# Tuning a nanobody against a bacterial PqqD family protein

Our target, a bacterial PqqD family protein: MYRKNPRVLETDLAHELILLDPGTGEMFSLNETGRRVWRALPADSAIALARELEAALEVDLETAERDVRALLHRLRASDLIQAE

Our starting nanobody: EVQLVESGGGVVQPGGSLRLSCAASGFTISESVIYWYRQAAGIERELIASIFYLNIKMYVDSVKGRFTISRDNSENTMYLQMNSLRAEDTGLYYCAKADEIGIGETITRYTPQYWGQGTLVTVSS

Co-folded model of the target and the binder:
């Protein structure tokens, strides 16, 4: 189960998503792929997100799952999401 | 070398207005993430506003609707218009510039790294 950290502020720019953590002052720019993952939260699993990307971006599931897991790892390391 | 110089601080009555300036050199503000922070005595600096490329602006709740961040690219200068000032707004006001730190192809991180010296704002009767 993955969910957004509720303290994070966001601004959606069609092809890019900007996140701001007001506690640290850190700002993050997510490209279109990252934007789609973020907007799909909360999610039960990385594979659930990967299936959404597979459908939306016409990439194979194995590639989508690898990319989603890498992104989720980075978002979690930056305290932008919580995982249970 | 990156430099940021704040100015425009002063003493103002509650409910009053004040405009701060942040003159930048060594980089182009239109291509950068720039912040306003403030620091009251005895506490850590707090982020209050930021401006991003394409004139994207973000504010913390405590100043939203009262403060406006802007920039003049021809002057390479950022501004903070502060209206409806309150005693709790008293403090040193800093501008800051981020460094970009890439953390993958899908996400880029911007962390405040360069700071000005600050300009003092005092809101008192």
């Amino acid at each position: 189960m993955y969910r957004k950290n509720p303290r994070v502020l966001e601004t959606d720019l069609a092809h890019e998503l900007i996140l701001l953590d007001p506690g640290t002052g850190e700002m993050f720019s997510l490209n279109e792929t990252g934007r789609r993952v973020w907007r799909a939260l909360p999610a039960d699993s990385a594979i659930a997100l990967a299936r959404e990307l597979e459908a939306a971006l016409e990439v194979d599931l194995e590639t989508a799952e690898r990319d989603v897991r890498a992104l989720l790892h980075r978002l979690r390391a930056s305290d932008l999401i919580q995982a249970e | 070398e990156v430099q940021l110089v704040e100015s425009g601080g002063g003493v103002v009555q509650p409910g009053g207005s004040l405009r701060l300036s942040c003159a930048a050199s060594g980089f182009t503000i239109s291509e950068s993430v720039i912040y306003w922070y403030r620091q009251a005595a005895g506490i850590e600096r707090e982020l209050i506003a930021s401006i991003f490329y394409l004139n994207i602006k973000m504010y913390v709740d405590s100043v939203k609707g009262r403060f406006t961040i802007s920039r003049d690219n021809s002057e390479n200068t950022m501004y903070l218009q502060m209206n409806s000032l309150r005693a709790e707004d008293t403090g040193l006001y800093y501008c800051a510039k981020a460094d970009e730190i890439g953390i993958g192809e899908t996400i880029t991180r911007y962390t405040p790294q360069y700071w000005g010296q600050g300009t003092l704002v005092t809101v008192s009767s």

The site centred on the target's strands. The binder's CDR3 paired its backbone with target Met27, Ser29 and Asn31, while CDR2 covered a hydrophobic patch around target Ile18, Leu20 and Met27. Numbering is sequential along each chain, with no antibody scheme.

Every structure and outcome here was predicted by computer, and none was measured. Each trial mutated the best design so far, which we'll call the template.

## 1. F52W, I103A and G104T

Binder Phe52 rested on target Ile18 and Met27. Binder Ile103 touched target Phe28 and made a backbone hydrogen bond to Arg74, which binder Gly104 grazed. With all three mutated, the predicted verdict for binding was improvement, giving a new template.

Trp52 kept the same partners and Ala103 lost contact, while Thr104 replaced binder Ile107 against target Arg74. That packing may have helped, though no mutation was isolated.

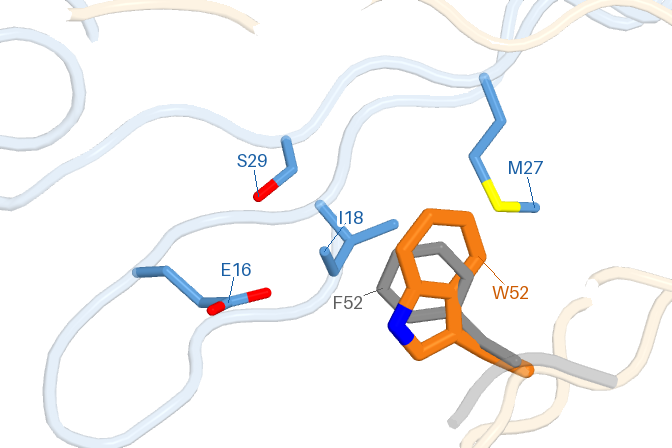
F52W, with the old side chain gray, the new one orange, and target Glu16, Ile18, Met27 and Ser29 blue. The close-ups each come from a single predicted structure, whose polar contacts are dashed; a bond that most other predictions lack is treated as absent in the text.

## 2. W52S and I56V

Binder Trp52 lay against target Ile18 and Met27, and binder Ile56 against target Thr11 and Leu13. When both shrank, predicted affinity improved greatly, and this became the template.

Ser52 only brushed target Met27, while Val56 kept its partners and added Ile18. Removing bulk perhaps let CDR2 settle more comfortably onto the strands.

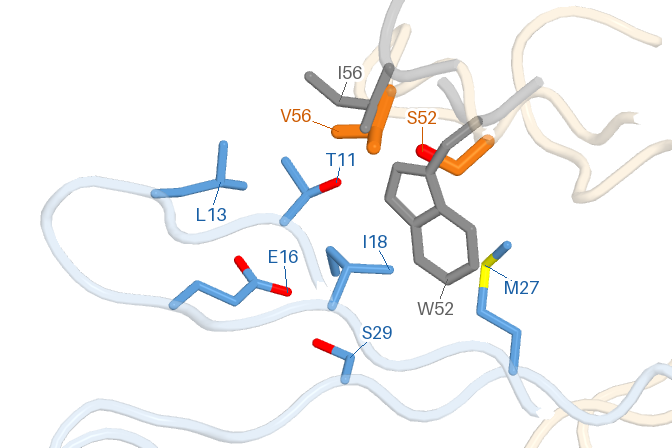
W52S and I56V near target Thr11, Leu13, Ile18 and Met27.

## 3. E105N and I107S

Binder Glu105 made a backbone hydrogen bond to target Asn31, and binder Ile107 nestled among target Phe28, Leu30 and Leu71. With both replaced, modelled affinity fell sharply, so the template stayed.

No reliable binding arrangement emerged. A small, polar serine was probably a poor match for that hydrophobic pocket.

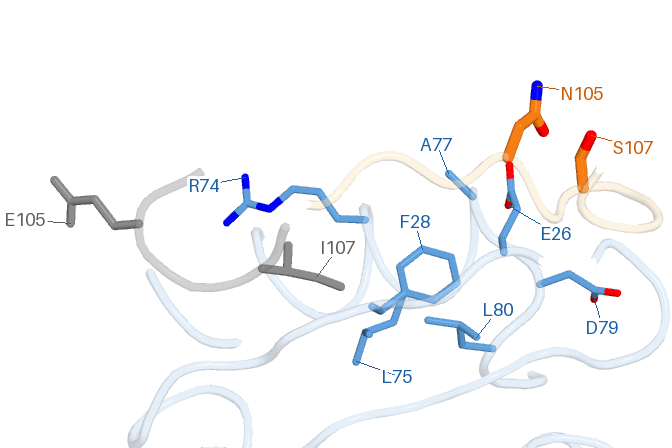
I107S and E105N, laid onto the earlier design's pose, near target Phe28, Arg74 and Leu75.

## 4. S50Y and Y59L

Binder Ser50 skimmed target Leu20 and Met27, and binder Tyr59 skimmed target Leu9. The computed verdict for this pair was impaired binding, and it was dropped.

Tyr50 pressed against both neighbours and binder Thr111 hydrogen-bonded to target Glu26, but binder Met58 left target Glu10. The added ring may have crowded the patch.

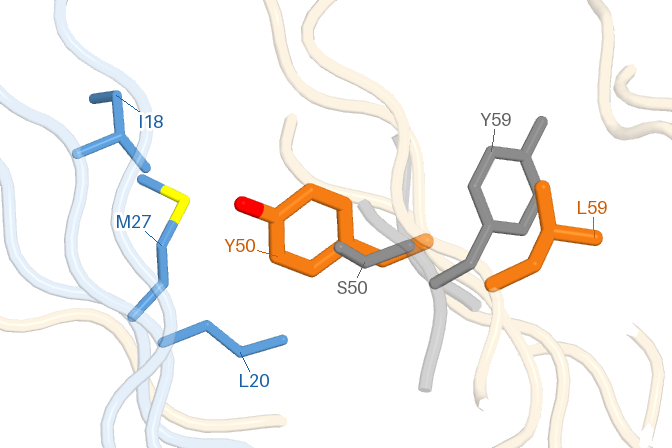
S50Y and Y59L with target Ile18, Leu20 and Met27.

## 5. S52M, L54D and I107P

Binder Ser52 grazed target Met27, binder Leu54 grazed target Leu13, Glu16 and Ile18, and binder Ile107 occupied its pocket. Predicted affinity diminished versus the template, which was kept.

Met52 reached target Ile18 and Met27, Asp54 merely brushed target Leu13, and Pro107 traded target Leu71 for Leu75. Binder Tyr53 gained contacts, but CDR3 lost its backbone bonds to target Asn31 and its packing against Arg74. Proline plausibly distorted the loop.

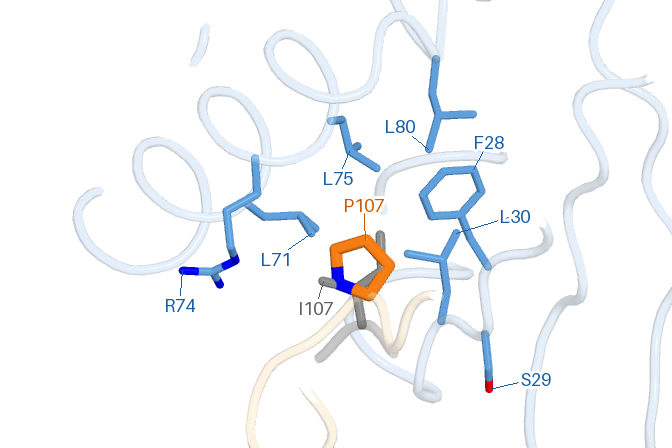
I107P among target Phe28, Leu30, Leu71 and Leu75.

## 6. T106V and Y110H

Binder Thr106 and Tyr110 lay against target Asn31 and Met27 respectively, each also bonding backbone to backbone. With both mutated, expected affinity fell steeply, and the template stood.

The complex could not be placed with confidence. Losing threonine's hydroxyl or tyrosine's larger ring may have unsettled the strand pairing.

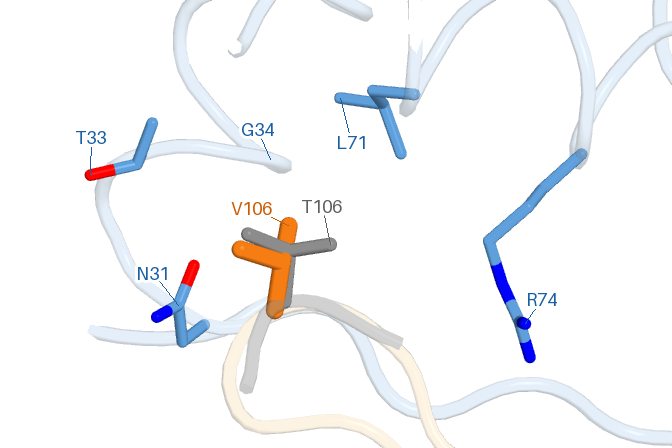
T106V beside target Asn31, Thr33 and Gly34.

## 7. S50D and I107V

Binder Ser50 lightly touched target Leu20 and Met27, while binder Ile107 met target Phe28, Leu30 and Leu71. The predicted verdict was severe impairment, and neither mutation was kept.

There was no trustworthy structure to inspect. Burying a charge beside hydrophobic residues is costly, and valine might underfill the pocket, so either could have been responsible.

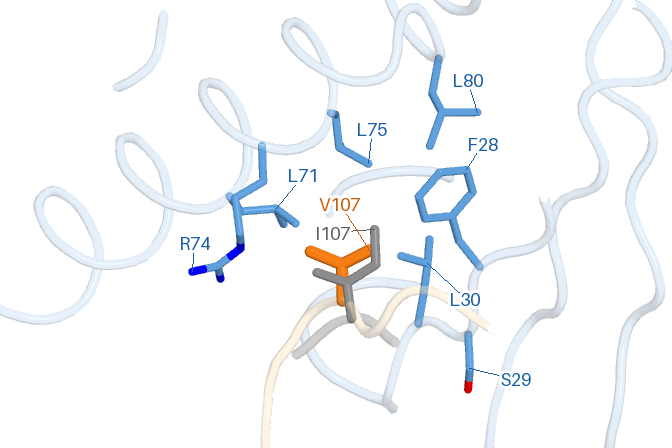
I107V facing target Phe28, Leu30 and Leu71.

## 8. I107L and Y110F

Here the binder's pocket residue, Ile107, changed alongside Tyr110, its partner for target Met27. Computed affinity was roughly retained, and the template remained.

Leu107 held target Phe28 and Leu30 but not Leu71, and Phe110 preserved both packing and backbone bonding. Apparently an equally large aliphatic side chain could serve in the pocket, and the tyrosine hydroxyl was dispensable.

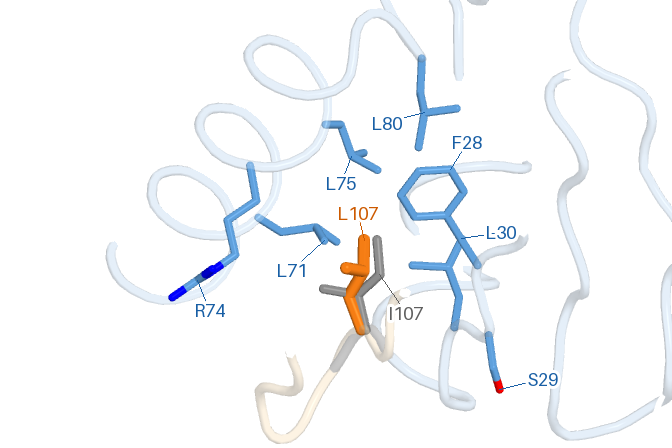
I107L facing target Phe28, Leu30 and Leu71.

## 9. Y53P, L54S and T104G

Binder Tyr53 and Leu54 made glancing contacts around target Glu16, while binder Thr104 leaned on target Arg74. With these mutations, modelled affinity fell, and they were discarded.

Pro53 had no stable partner, and Ser54 stayed peripheral. Gly104 scarcely reached target Arg74, though binder Ile107 regained it. Lost threonine packing or a proline constraining CDR2 could explain the decline.

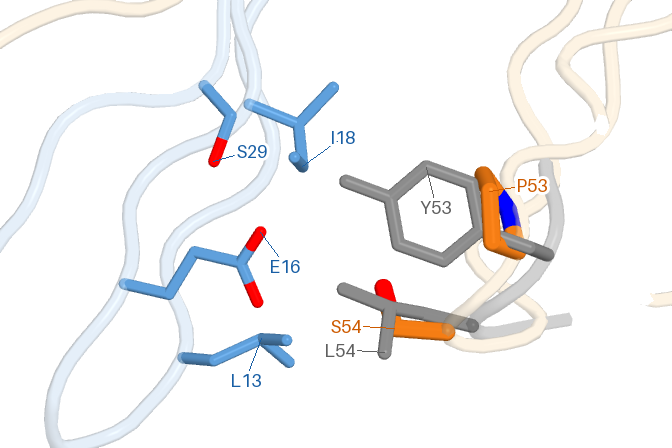
L54S and Y53P near target Leu13, Glu16, Ile18 and Ser29.

## 10. D99K and Q113A

Neither Asp99 nor Gln113, both in the binder's CDR3, had lasting contact with the target. The predicted verdict was improved binding, and both mutations joined the template.

The new residues made no steady contact either, although binder Tyr53 gained a hydrogen bond to target Glu16. Direct contacts offered little explanation; altered charge or loop shape may have contributed.

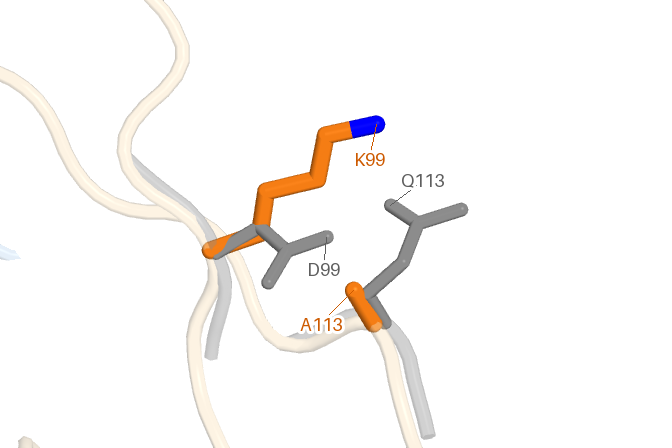
D99K and Q113A, with no target residue close enough to draw.

## 11. V33T, I101V and I107V

Binder Val33 rested on target Met27, binder Ile101 grazed target Glu26, and binder Ile107 sat in the pocket. Predicted affinity diminished greatly, leaving the template unchanged.

Thr33 still met target Met27, Val101 lost contact, and Val107 no longer reached target Leu71. Leucine had lost that contact without evident cost, so valine's smaller volume or the new polarity at binder position 33 seemed likelier causes.

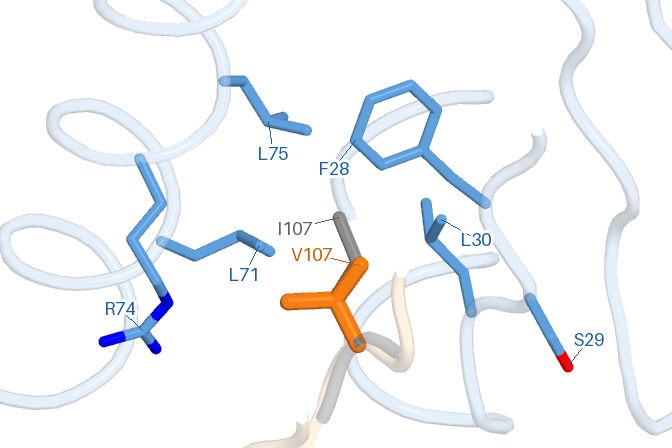
I107V with target Phe28, Leu30, Leu71 and Leu75.

## 12. Y35H, Y59T and T108N

Binder Tyr35 touched target Gly25 and hydrogen-bonded to its backbone. Binder Tyr59 brushed target Leu9, and binder Thr108 paired backbones with target Ser29. With all three replaced, computed affinity fell, and the template stayed.

Thr59 and Asn108 kept those contacts, but His35 lost the hydrogen bond, perhaps through shorter reach. New contacts elsewhere with target Pro22 and Glu26 evidently did not compensate.

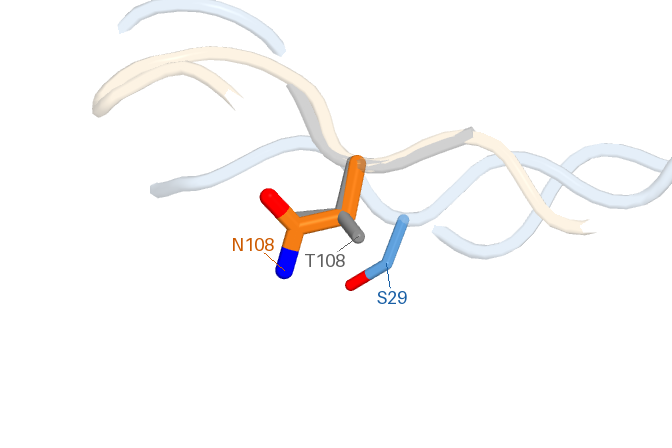
T108N beside target Ser29.

## 13. Y53A, M58F and Y59V

Binder Tyr53 hydrogen-bonded to target Glu16, binder Met58 covered target Leu9, Glu10 and Leu20, and binder Tyr59 skimmed Leu9. The modelled verdict was essentially no change, so the template was retained.

Ala53 and Val59 lost contact, while Phe58 added target Ile18 and Met27. Either gains offset losses, or these contacts mattered little.

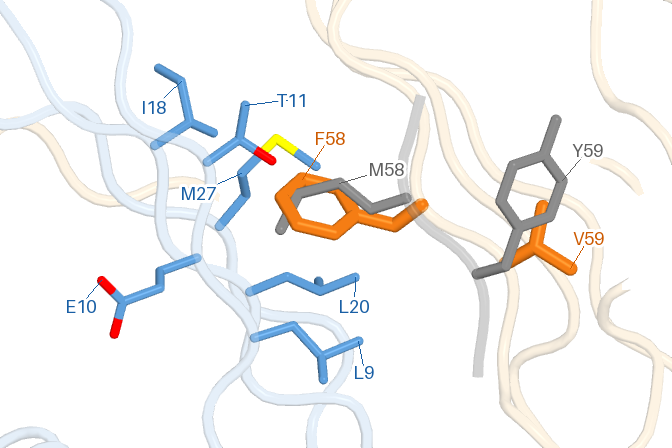
M58F and Y59V near target Leu9, Glu10, Ile18, Leu20 and Met27.

## 14. V33D, T106M and I107V

Binder Val33, Thr106 and Ile107 engaged the target's Met27, Asn31 and pocket respectively. Expected affinity diminished drastically, and the variant was set aside.

No dependable complex was predicted. Valine in the pocket was again suspect, but so were a charge beside target Met27 and extra bulk beside Asn31.

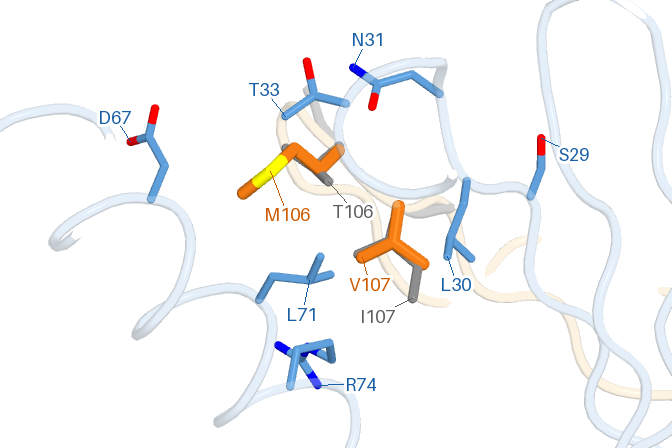
T106M and I107V near target Leu30, Asn31, Thr33 and Leu71.

## 15. L54S and T108V

Binder Leu54 now lay against target Leu13, and binder Thr108 paired with target Ser29. With both mutated, predicted affinity held about steady, and the template stood.

Ser54 only grazed target Leu13, while Val108 kept the backbone bond. Valine shares threonine's branched shape, which may matter more here than the hydroxyl.

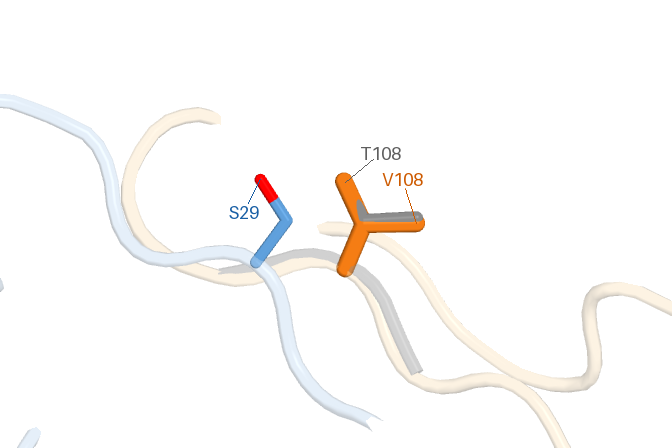
T108V beside target Ser29.

## 16. S50D, L54Y and I107Y

Binder Ser50 bordered target Leu20 and Met27, binder Leu54 touched target Leu13, and binder Ile107 filled the pocket. The computed verdict was greatly impaired binding, and nothing was carried forward.

The binder's placement was uncertain. Tyrosine may have overfilled the pocket, and Asp50 would again have brought charge to a hydrophobic patch.

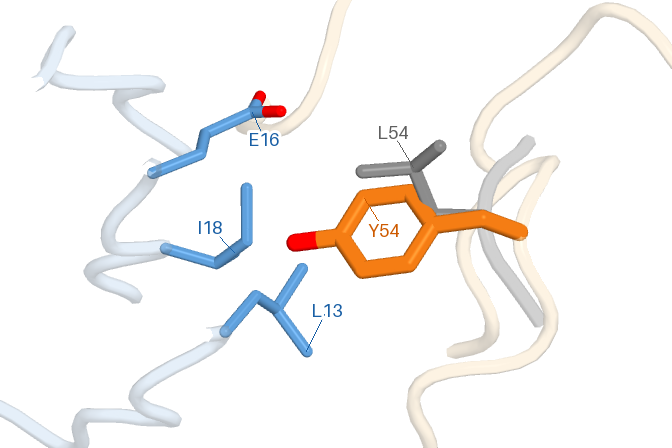
L54Y, laid onto the earlier design's pose, near target Leu13, Glu16 and Ile18.

## 17. L54S and A103R

Binder Leu54 rested on target Leu13, while binder Ala103 had no regular partner. Predicted affinity was about the same, and the template was kept.

Ser54 brushed target Leu13 and Glu16, and Arg103 found no stable contact. Both positions seemed peripheral enough to accept these polar residues.

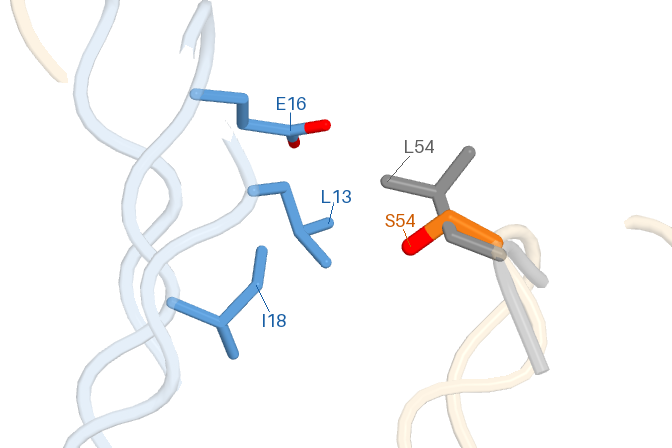
L54S near target Leu13, Glu16 and Ile18.

## What the predictions favored

The best design came from trial 10: EVQLVESGGGVVQPGGSLRLSCAASGFTISESVIYWYRQAAGIERELIASISYLNVKMYVDSVKGRFTISRDNSENTMYLQMNSLRAEDTGLYYCAKAKEIGATETITRYTPAYWGQGTLVTVSS

It carried F52S, I56V, D99K, I103A, G104T and Q113A, and was predicted to bind far better than the start, with a confidently modelled interface.

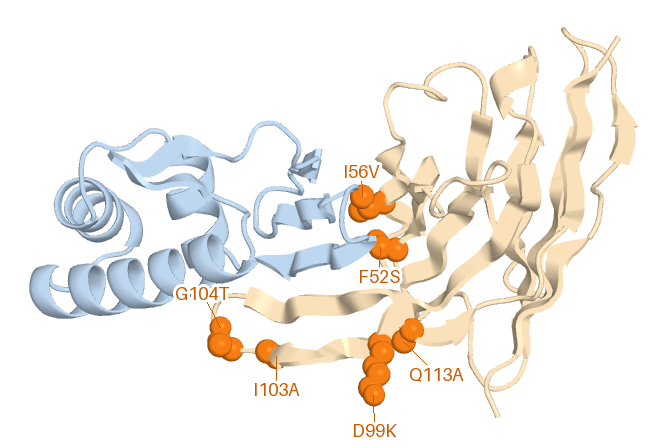
The final complex, with the target pale blue, the binder pale orange, and side chains differing from the start as orange spheres.

Because mutations always came in groups, the lessons for single positions are inferences. Above all, the predictions favored a CDR3 paired through binder positions 106, 108 and 110 with target Asn31, Ser29 and Met27. They favored threonine at 106, threonine or valine at 108, and tyrosine or phenylalanine at 110. The pocket at target Phe28 and Leu30 suited isoleucine or leucine at binder position 107; every variant with serine, proline, valine or tyrosine there fared worse.

Around that core, they favored small binder residues at 50 and 52, valine at 33 and 56, and methionine or phenylalanine at 58 over the hydrophobic patch. The best design also held binder Tyr35 against target Gly25, binder Thr104 against target Arg74, and a salt bridge, never tested by mutation, from binder Arg109 to target Glu26. Binder positions 54 and 103 allowed more freedom. The predictions argued against acidic residues beside target Leu20 and Met27, proline within the paired strand, and a pocket residue of the wrong size.